Engineer: The target is actin-related protein 2/3 complex subunit 5: LLFTGNMTAALQAALKNPPINTKSQSVKDRAESIVLKVLISFKASDIEKAVQSLDKNGVDLLMKYIYKGFESPSDNSSAVLLQWHEKALAAGGVGSIVRVLTARKTV

The starting nanobody is: EVQLVESGGGLVQTGGSLRLSCTASGSNFILIFEGWYRQVPGTQYELVAGIAALGTTVYEDSVKGRFTISRDNAKNTLYLQMNSLKPEDTGMYYCAGPVLGAKGGSWGQGTQVTVSS

The predicted pose of the binder on its target:
């Protein structure tokens, strides 16, 4: 799935069709897993360019998946996700964080 | 569990300065992103400034150049230096941030900043 080839294209494809209208939690969980596997497969040196290839909506969606990964970190994923977070924050600025953190403070 | 406690708010005249502090306590925690939020009466929360775990900072355009966020990791304390304060900076300021491995984020109780003209 994401073993070789164009990793930036794989990321863009995974972000292009989010399962926003499904009722199925298992479909949402699979989509999250796919995106997270793509993210942890990047070399750190390639992350900035991949983030810069995304439009505003792509960066916002990426940030949501990054924060989802932080809720249940596995193995060594935290280090790679922290680097993704830094680059996504630089690209998306204040707006990209407000939408994610505001949704988490729902009460 | 992480507890965040804000301090440093107060009443100040236009052009003045304040330094807000946010001290985090708890064991074995990593704050992924620490932000200062403000709520102007009758409005939604606004992220004023933030710092990520590896040091990247962001600022709202209206405070850039006047506010500086910094972190003392040895004291688990986040600071917001607010210079050249304006009446529109008036609001309740909160420190908040998500914690690695936890659902949701941690929020402080807030500290009031009032800037008189």
């Amino acid at each position: 799935l994401l073993f070789t080839g164009n990793m930036t294209a794989a990321l863009q494809a995974a972000l292009k069709n989010p399962p926003i209208n499904t009722k199925s939690q298992s479909v949402k969980d699979r989509a999250e897993s796919i995106v997270l596997k793509v993210l942890i497969s990047f070399k750190a040196s390639d992350i900035e360019k991949a983030v810069q290839s995304l439009d505003k909506n792509g960066v916002d969606l990426l940030m949501k998946y990054i924060y989802k990964g932080f809720e249940s970190p596995s193995d060594n994923s935290s280090a790679v996700l922290l680097q993704w977070h830094e680059k996504a924050l630089a690209a998306g600025g204040v707006g990209s964080i407000v939408r994610v953190l505001t949704a988490r403070k729902t009460v | 569990e992480v507890q965040l406690v804000e301090s440093g708010g107060g009443l100040v005249q236009t052009g003045g300065s304040l330094r807000l502090s946010c001290t985090a306590s708890g064991s074995n925690f990593i704050l992924i992103f620490e932000g200062w939020y403000r709520q102007v009466p009758g409005t939604q929360y606004e992220l004023v400034a933030g710092i990520a775990a590896l040091g990247t900072t962001v600022y709202e355009d209206s405070v850039k150049g006047r506010f500086t966020i910094s972190r003392d990791n040895a004291k688990n304390t986040l600071y917001l230096q607010m210079n050249s304060l304006k009446p529109e900076d008036t609001g309740m300021y909160y420190c908040a941030g998500p914690v690695l491995g936890a659902k949701g984020g941690s929020w402080g109780q807030g500290t009031q900043v009032t800037v008189s003209s």

How does it sit?

Analyst: Mostly against helices. Numbering each chain sequentially, CDR1's I32 and F33 cover target F70, H85, L89 and I97, while framework L47 lies on target V94, I97 and V98. CDR2 hydrogen-bonds to target E86, and CDR3 runs along target Y67, F70, E71 and P73. All structures and binding effects here are computed, with nothing measured. Each mutant changes the nanobody and is compared with the baseline, the best design so far.

Engineer: Which direction does binding move with G55P, in CDR2?

Analyst: Sharply downward, by prediction. G55 only grazes target E86, but its neighbours L54 and T56 hydrogen-bond to that glutamate. The mutant has no reliable pose. Glycine allows backbone angles other residues resist, so proline may distort this turn.

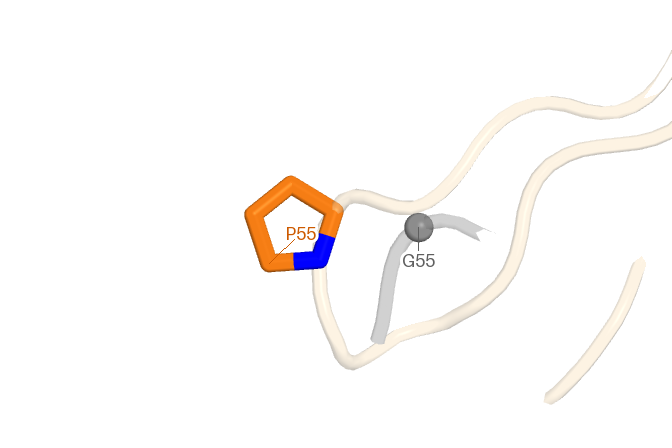
G55P, with no target residue near enough to draw; close-ups show old side chains gray, new ones orange and target residues blue. Each close-up shows one of several predicted models, with close polar atoms joined by dashes; the text goes by what most predictions agree on, which may be fewer bonds.

Engineer: Would P98L, in CDR3, hurt how this binder sticks?

Analyst: No, it is predicted to help. Proline rests on target Y67; leucine keeps that and reaches target L101. Binder Y37 also gains target L101, and binder T56 gains target A90. Fuller hydrophobic coverage or a freer backbone could explain it. P98L enters the baseline.

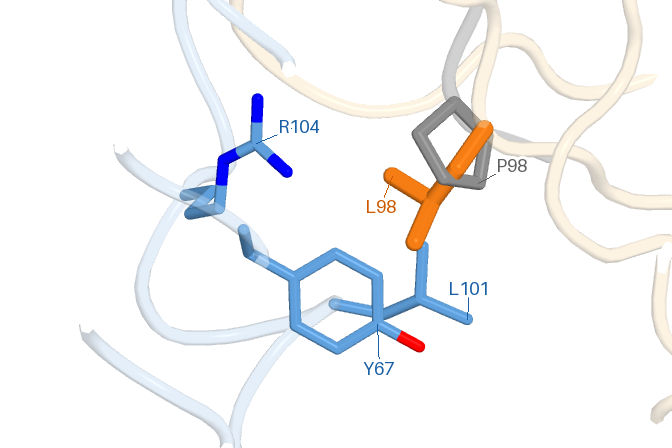
P98L beside target Y67, L101 and R104.

Engineer: Predict the consequence of L98V for target engagement.

Analyst: Probably no change. Valine touches target Y67 and L101 just as leucine does, so leucine's extra length seems unnecessary. The baseline keeps L98.

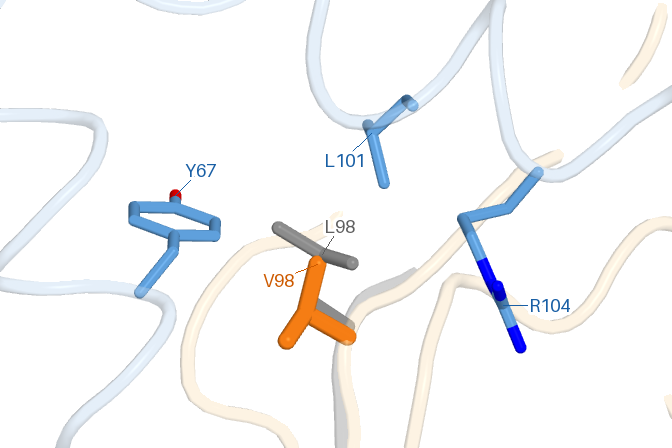
L98V beside target Y67, L101 and R104.

Engineer: After I32F in CDR1 and V58P in CDR2, how well does it bind?

Analyst: Probably less well than before. F32 adds target Y67 to isoleucine's partners, F70 and H85. P58 keeps valine's hold on target L89 and V94, while binder T56 loses target A90. The ring might crowd its site, or proline might strain the backbone; the two can't be separated. Neither is kept.

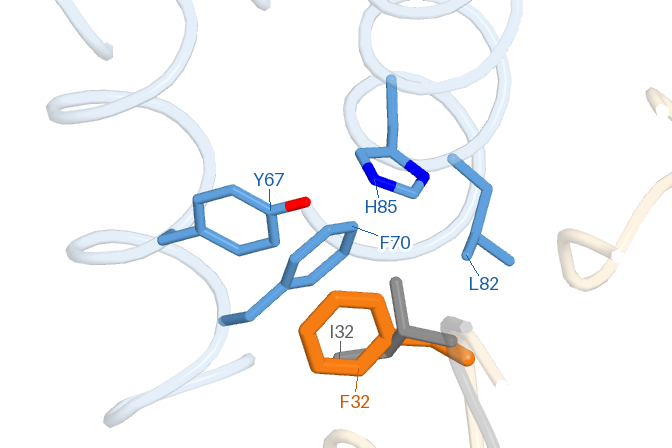
I32F among target Y67, F70, L82 and H85.

Engineer: Which way does binding go with L54A and Y59H, both in CDR2?

Analyst: Far downward in the prediction, with no dependable pose. In the baseline, L54 lies against target L82 and E86, and its backbone hydrogen-bonds to E86; Y59 merely brushes target V94. Alanine removes most of leucine's nonpolar surface, making it the likelier cause, though that is inference.

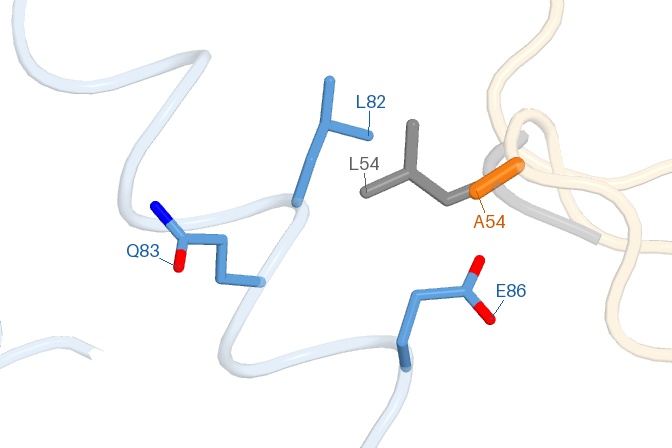
L54A near target L82, Q83 and E86.

Engineer: Would L54K with K103Y, in CDR3, hurt binding?

Analyst: Yes, it's predicted to hurt badly. Lysine puts a charge where leucine meets target L82, and tyrosine removes the positive side chain lying against target E71. Either could matter, and with no trustworthy pose, the new contacts are unknown.

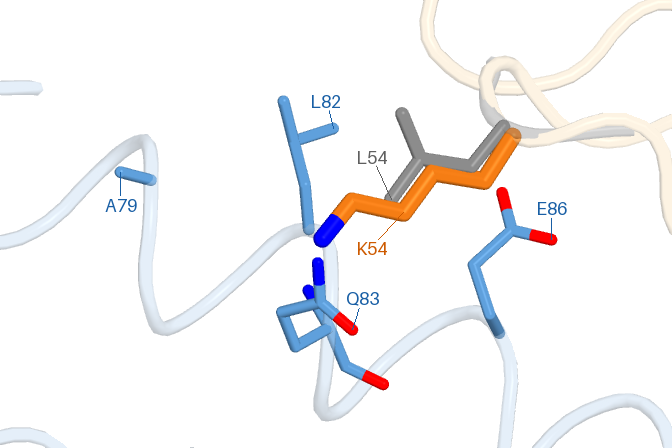
L54K, overlaid on the earlier design's pose, near target A79, L82, Q83 and E86.

Engineer: What do you expect from I32Q with L54M?

Analyst: Probably much weaker engagement, with no convincing placement on the target. Glutamine brings a polar amide where isoleucine meets target F70 and H85. Methionine stays hydrophobic but trades leucine's branched shape for flexibility. Every mutant replacing L54 has fared badly, though always alongside another mutation.

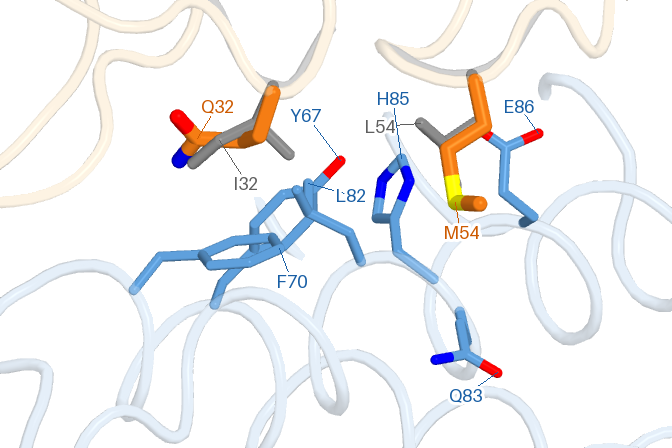
L54M and I32Q with target F70, L82, H85 and E86.

Engineer: After G101M and K103S, both in CDR3, how well does it bind?

Analyst: Probably less well. Binder M101 preserves glycine's backbone hydrogen bond to the backbone of target F70 and adds contact with target P73. S103 only skims target E71 and R104, where lysine leans on E71. Losing that positive neighbour for the glutamate may cost something, but the methionine could also be responsible. The baseline stands.

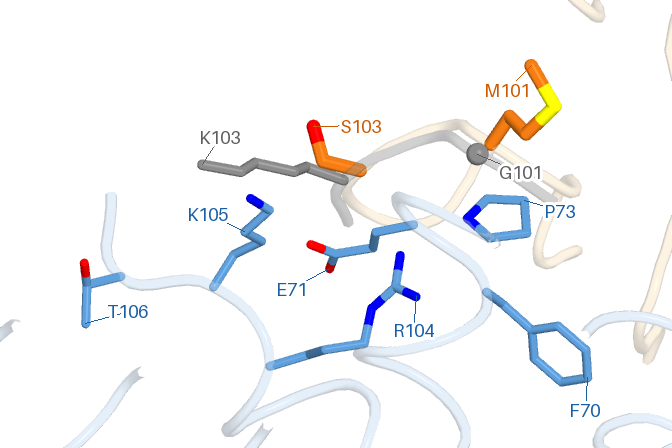
G101M and K103S near target F70, E71, P73 and R104.

Engineer: Where does binding move with V58I and Y59E?

Analyst: Nowhere; the prediction stays flat. Isoleucine adds target G93 to valine's L89 and V94, but binder T56 slips off target L89 and A90, perhaps cancelling the gain. E59, like tyrosine, hardly reaches target V94. Neither carries forward.

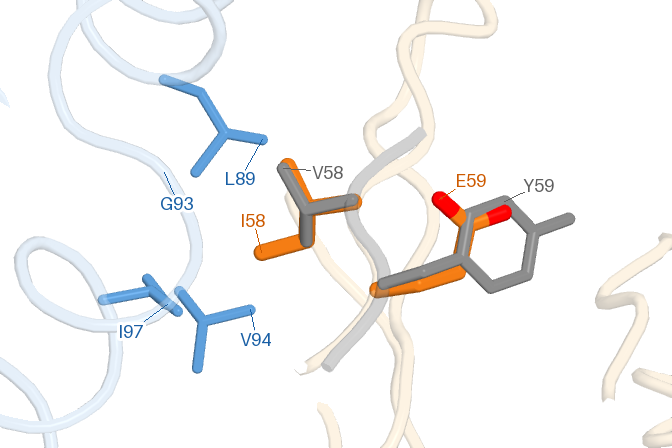
V58I and Y59E near target L89, G93, V94 and I97.

Engineer: Would F33T in CDR1 with T56L in CDR2 hurt?

Analyst: Yes, it's predicted to. F33 spans target H85, L89, I97 and L101, whereas threonine only grazes Y67, H85 and I97. L56 retains the backbone hydrogen bond to target E86 and contact with L89 and A90, but lacks threonine's hydroxyl bond to E86. Binder A53's backbone bond to E86 also disappears. Both lost packing and lost hydrogen bonding plausibly contribute.

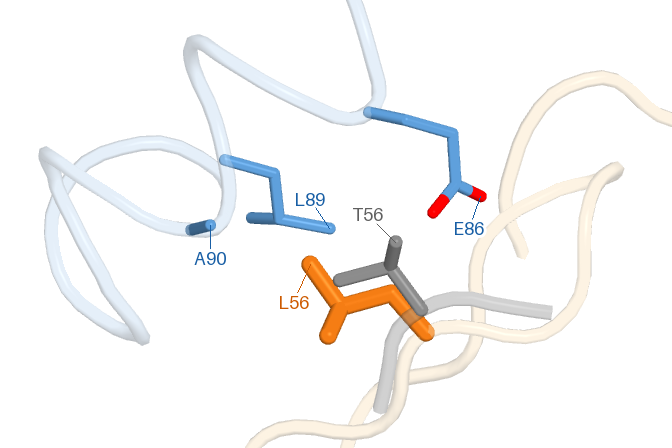
T56L beside target E86, L89 and A90.

Engineer: Predict the consequence of A53F, in CDR2, together with L98K.

Analyst: Probably no change in engagement. F53 keeps the backbone bond to target E86 and takes over target L82 from binder L54. K98 still lies on target Y67 and L101, as its long hydrocarbon stem allows, and forms a salt bridge with target E71. The cost of shielding those charges from water may offset their attraction. The baseline is unchanged.

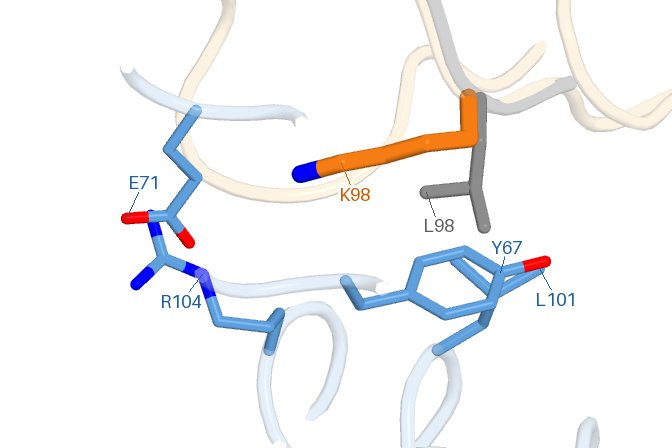
L98K among target Y67, E71, L101 and R104.

Engineer: After G55H and G101P, how well does it bind?

Analyst: Probably far less well, and no reliable pose emerges. Histidine replaces the glycine beside target E86, while proline constrains the backbone that hydrogen-bonds to target F70. Proline at binder position 55 is damaging by itself, so that turn may need glycine, but either mutation could be responsible here.

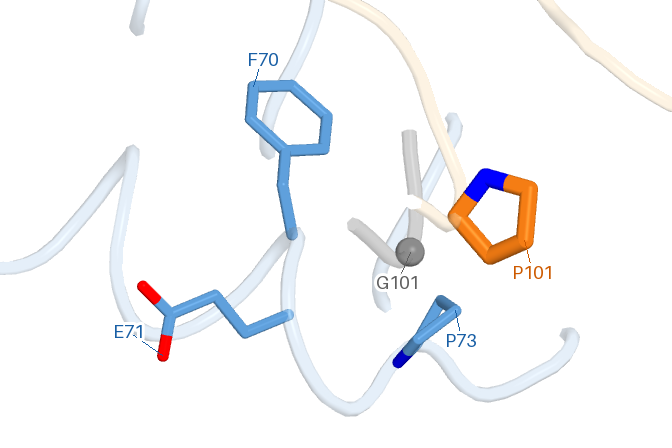
G101P near target F70, E71 and P73.

Engineer: Which direction does binding take with G104L, in CDR3?

Analyst: Neither; it is predicted to stay level. Glycine scarcely meets target R104, and leucine settles against it. Contact with a flexible, charged side chain at the edge of the site probably offers little. The baseline keeps glycine.

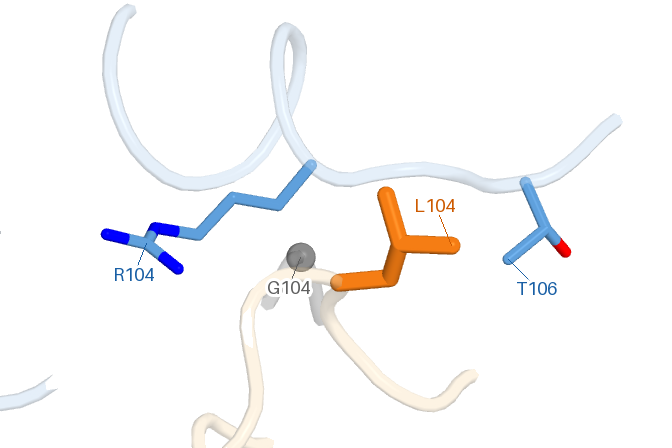
G104L beside target R104 and T106.

Engineer: Would K103P with G104H hurt?

Analyst: No, likely no real effect. Proline gives up most of lysine's contact with target E71, while histidine touches and hydrogen-bonds to target T106. They may compensate for each other, or both may matter little; lysine at binder position 103 doesn't look indispensable. Neither is adopted.

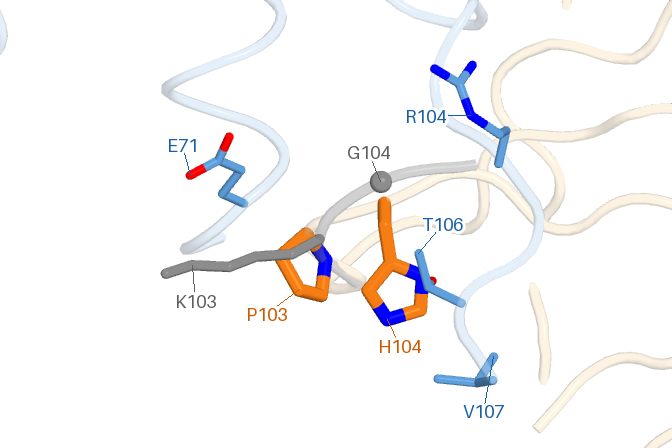
G104H and K103P near target E71, R104 and T106.

Engineer: What should G55P with G101A do to engagement?

Analyst: Probably weaken it greatly, leaving no credible pose. G55P does that alone, presumably by disturbing the turn at target E86. So this says little about alanine at the binder's backbone link to target F70.

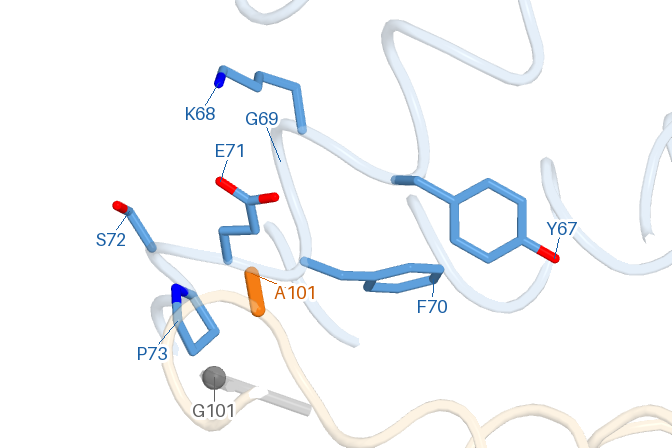
G101A, overlaid on the earlier design's pose, near target F70, E71 and P73.

Engineer: After G104D and G105P, both in CDR3, how well does it bind?

Analyst: Probably better than before. The contacts don't explain it: both glycines graze target R104, whereas D104 has no lasting partner, P105 only brushes target L101, and binder Y37 loses target L101. Replacing two flexible glycines might steady the loop, but that is conjecture. Both mutations join the baseline.

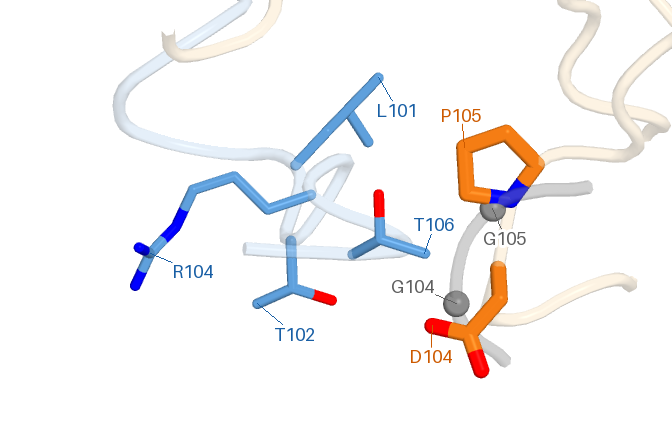
G104D and G105P near target L101, T102, R104 and T106.

Engineer: Which direction does binding move with Y59H and L100P, the latter in CDR3?

Analyst: Upward, by prediction. H59 stays as marginal to target V94 as tyrosine is. P100 keeps leucine's contact with target P73 but gives up F70, and binder I32 regains target H85. Proline may preshape the loop beside binder G101, though neither mutation is isolated. Both are kept. Tolerance of H59 here also points toward L54A as the trouble in their earlier pairing.

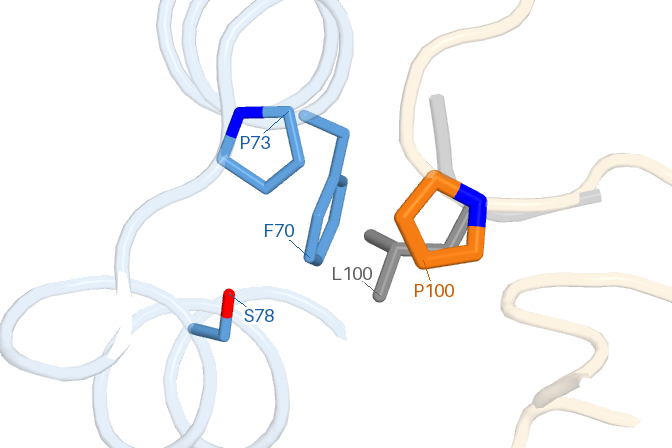
L100P beside target F70, P73 and S78.

Engineer: Which design comes out best overall?

Analyst: That last mutant, carrying Y59H, P98L, L100P, G104D and G105P: EVQLVESGGGLVQTGGSLRLSCTASGSNFILIFEGWYRQVPGTQYELVAGIAALGTTVHEDSVKGRFTISRDNAKNTLYLQMNSLKPEDTGMYYCAGLVPGAKDPSWGQGTQVTVSS

It is predicted to bind far better than the start, with moderate confidence in the modelled interface.

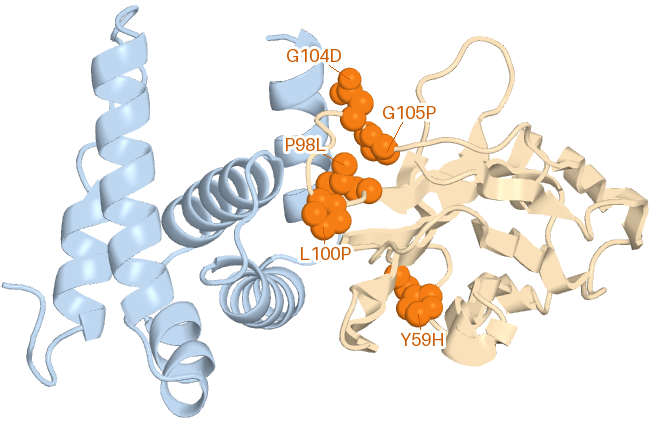
The final complex, with the target pale blue, the binder pale orange and side chains that differ from the start as orange spheres.

Engineer: So what does this target want from a binder?

Analyst: The predictions favor hydrophobic cover for its helices: binder I32 on target F70 and H85, aromatic F33 on H85, L89 and I97, L47 around V94, and valine or isoleucine at binder position 58 on L89 and V94. Target E86 takes hydrogen bonds from the backbone of binder residues 53 to 56 and from T56's hydroxyl, with L54 covering target L82 and G55 in the turn.

In CDR3, they favor leucine or valine over proline at 98, against target Y67, and preserving G101's backbone bond to target F70. Prolines at binder 100 and 105 belong to favorable pairs, perhaps through loop shape, while added contacts at binder 104 bring no clear gain. The clearest thing to avoid is proline at 55. Replacing L54, making I32 polar, shrinking F33 and removing T56's hydroxyl also look risky, though that evidence comes only from paired mutations.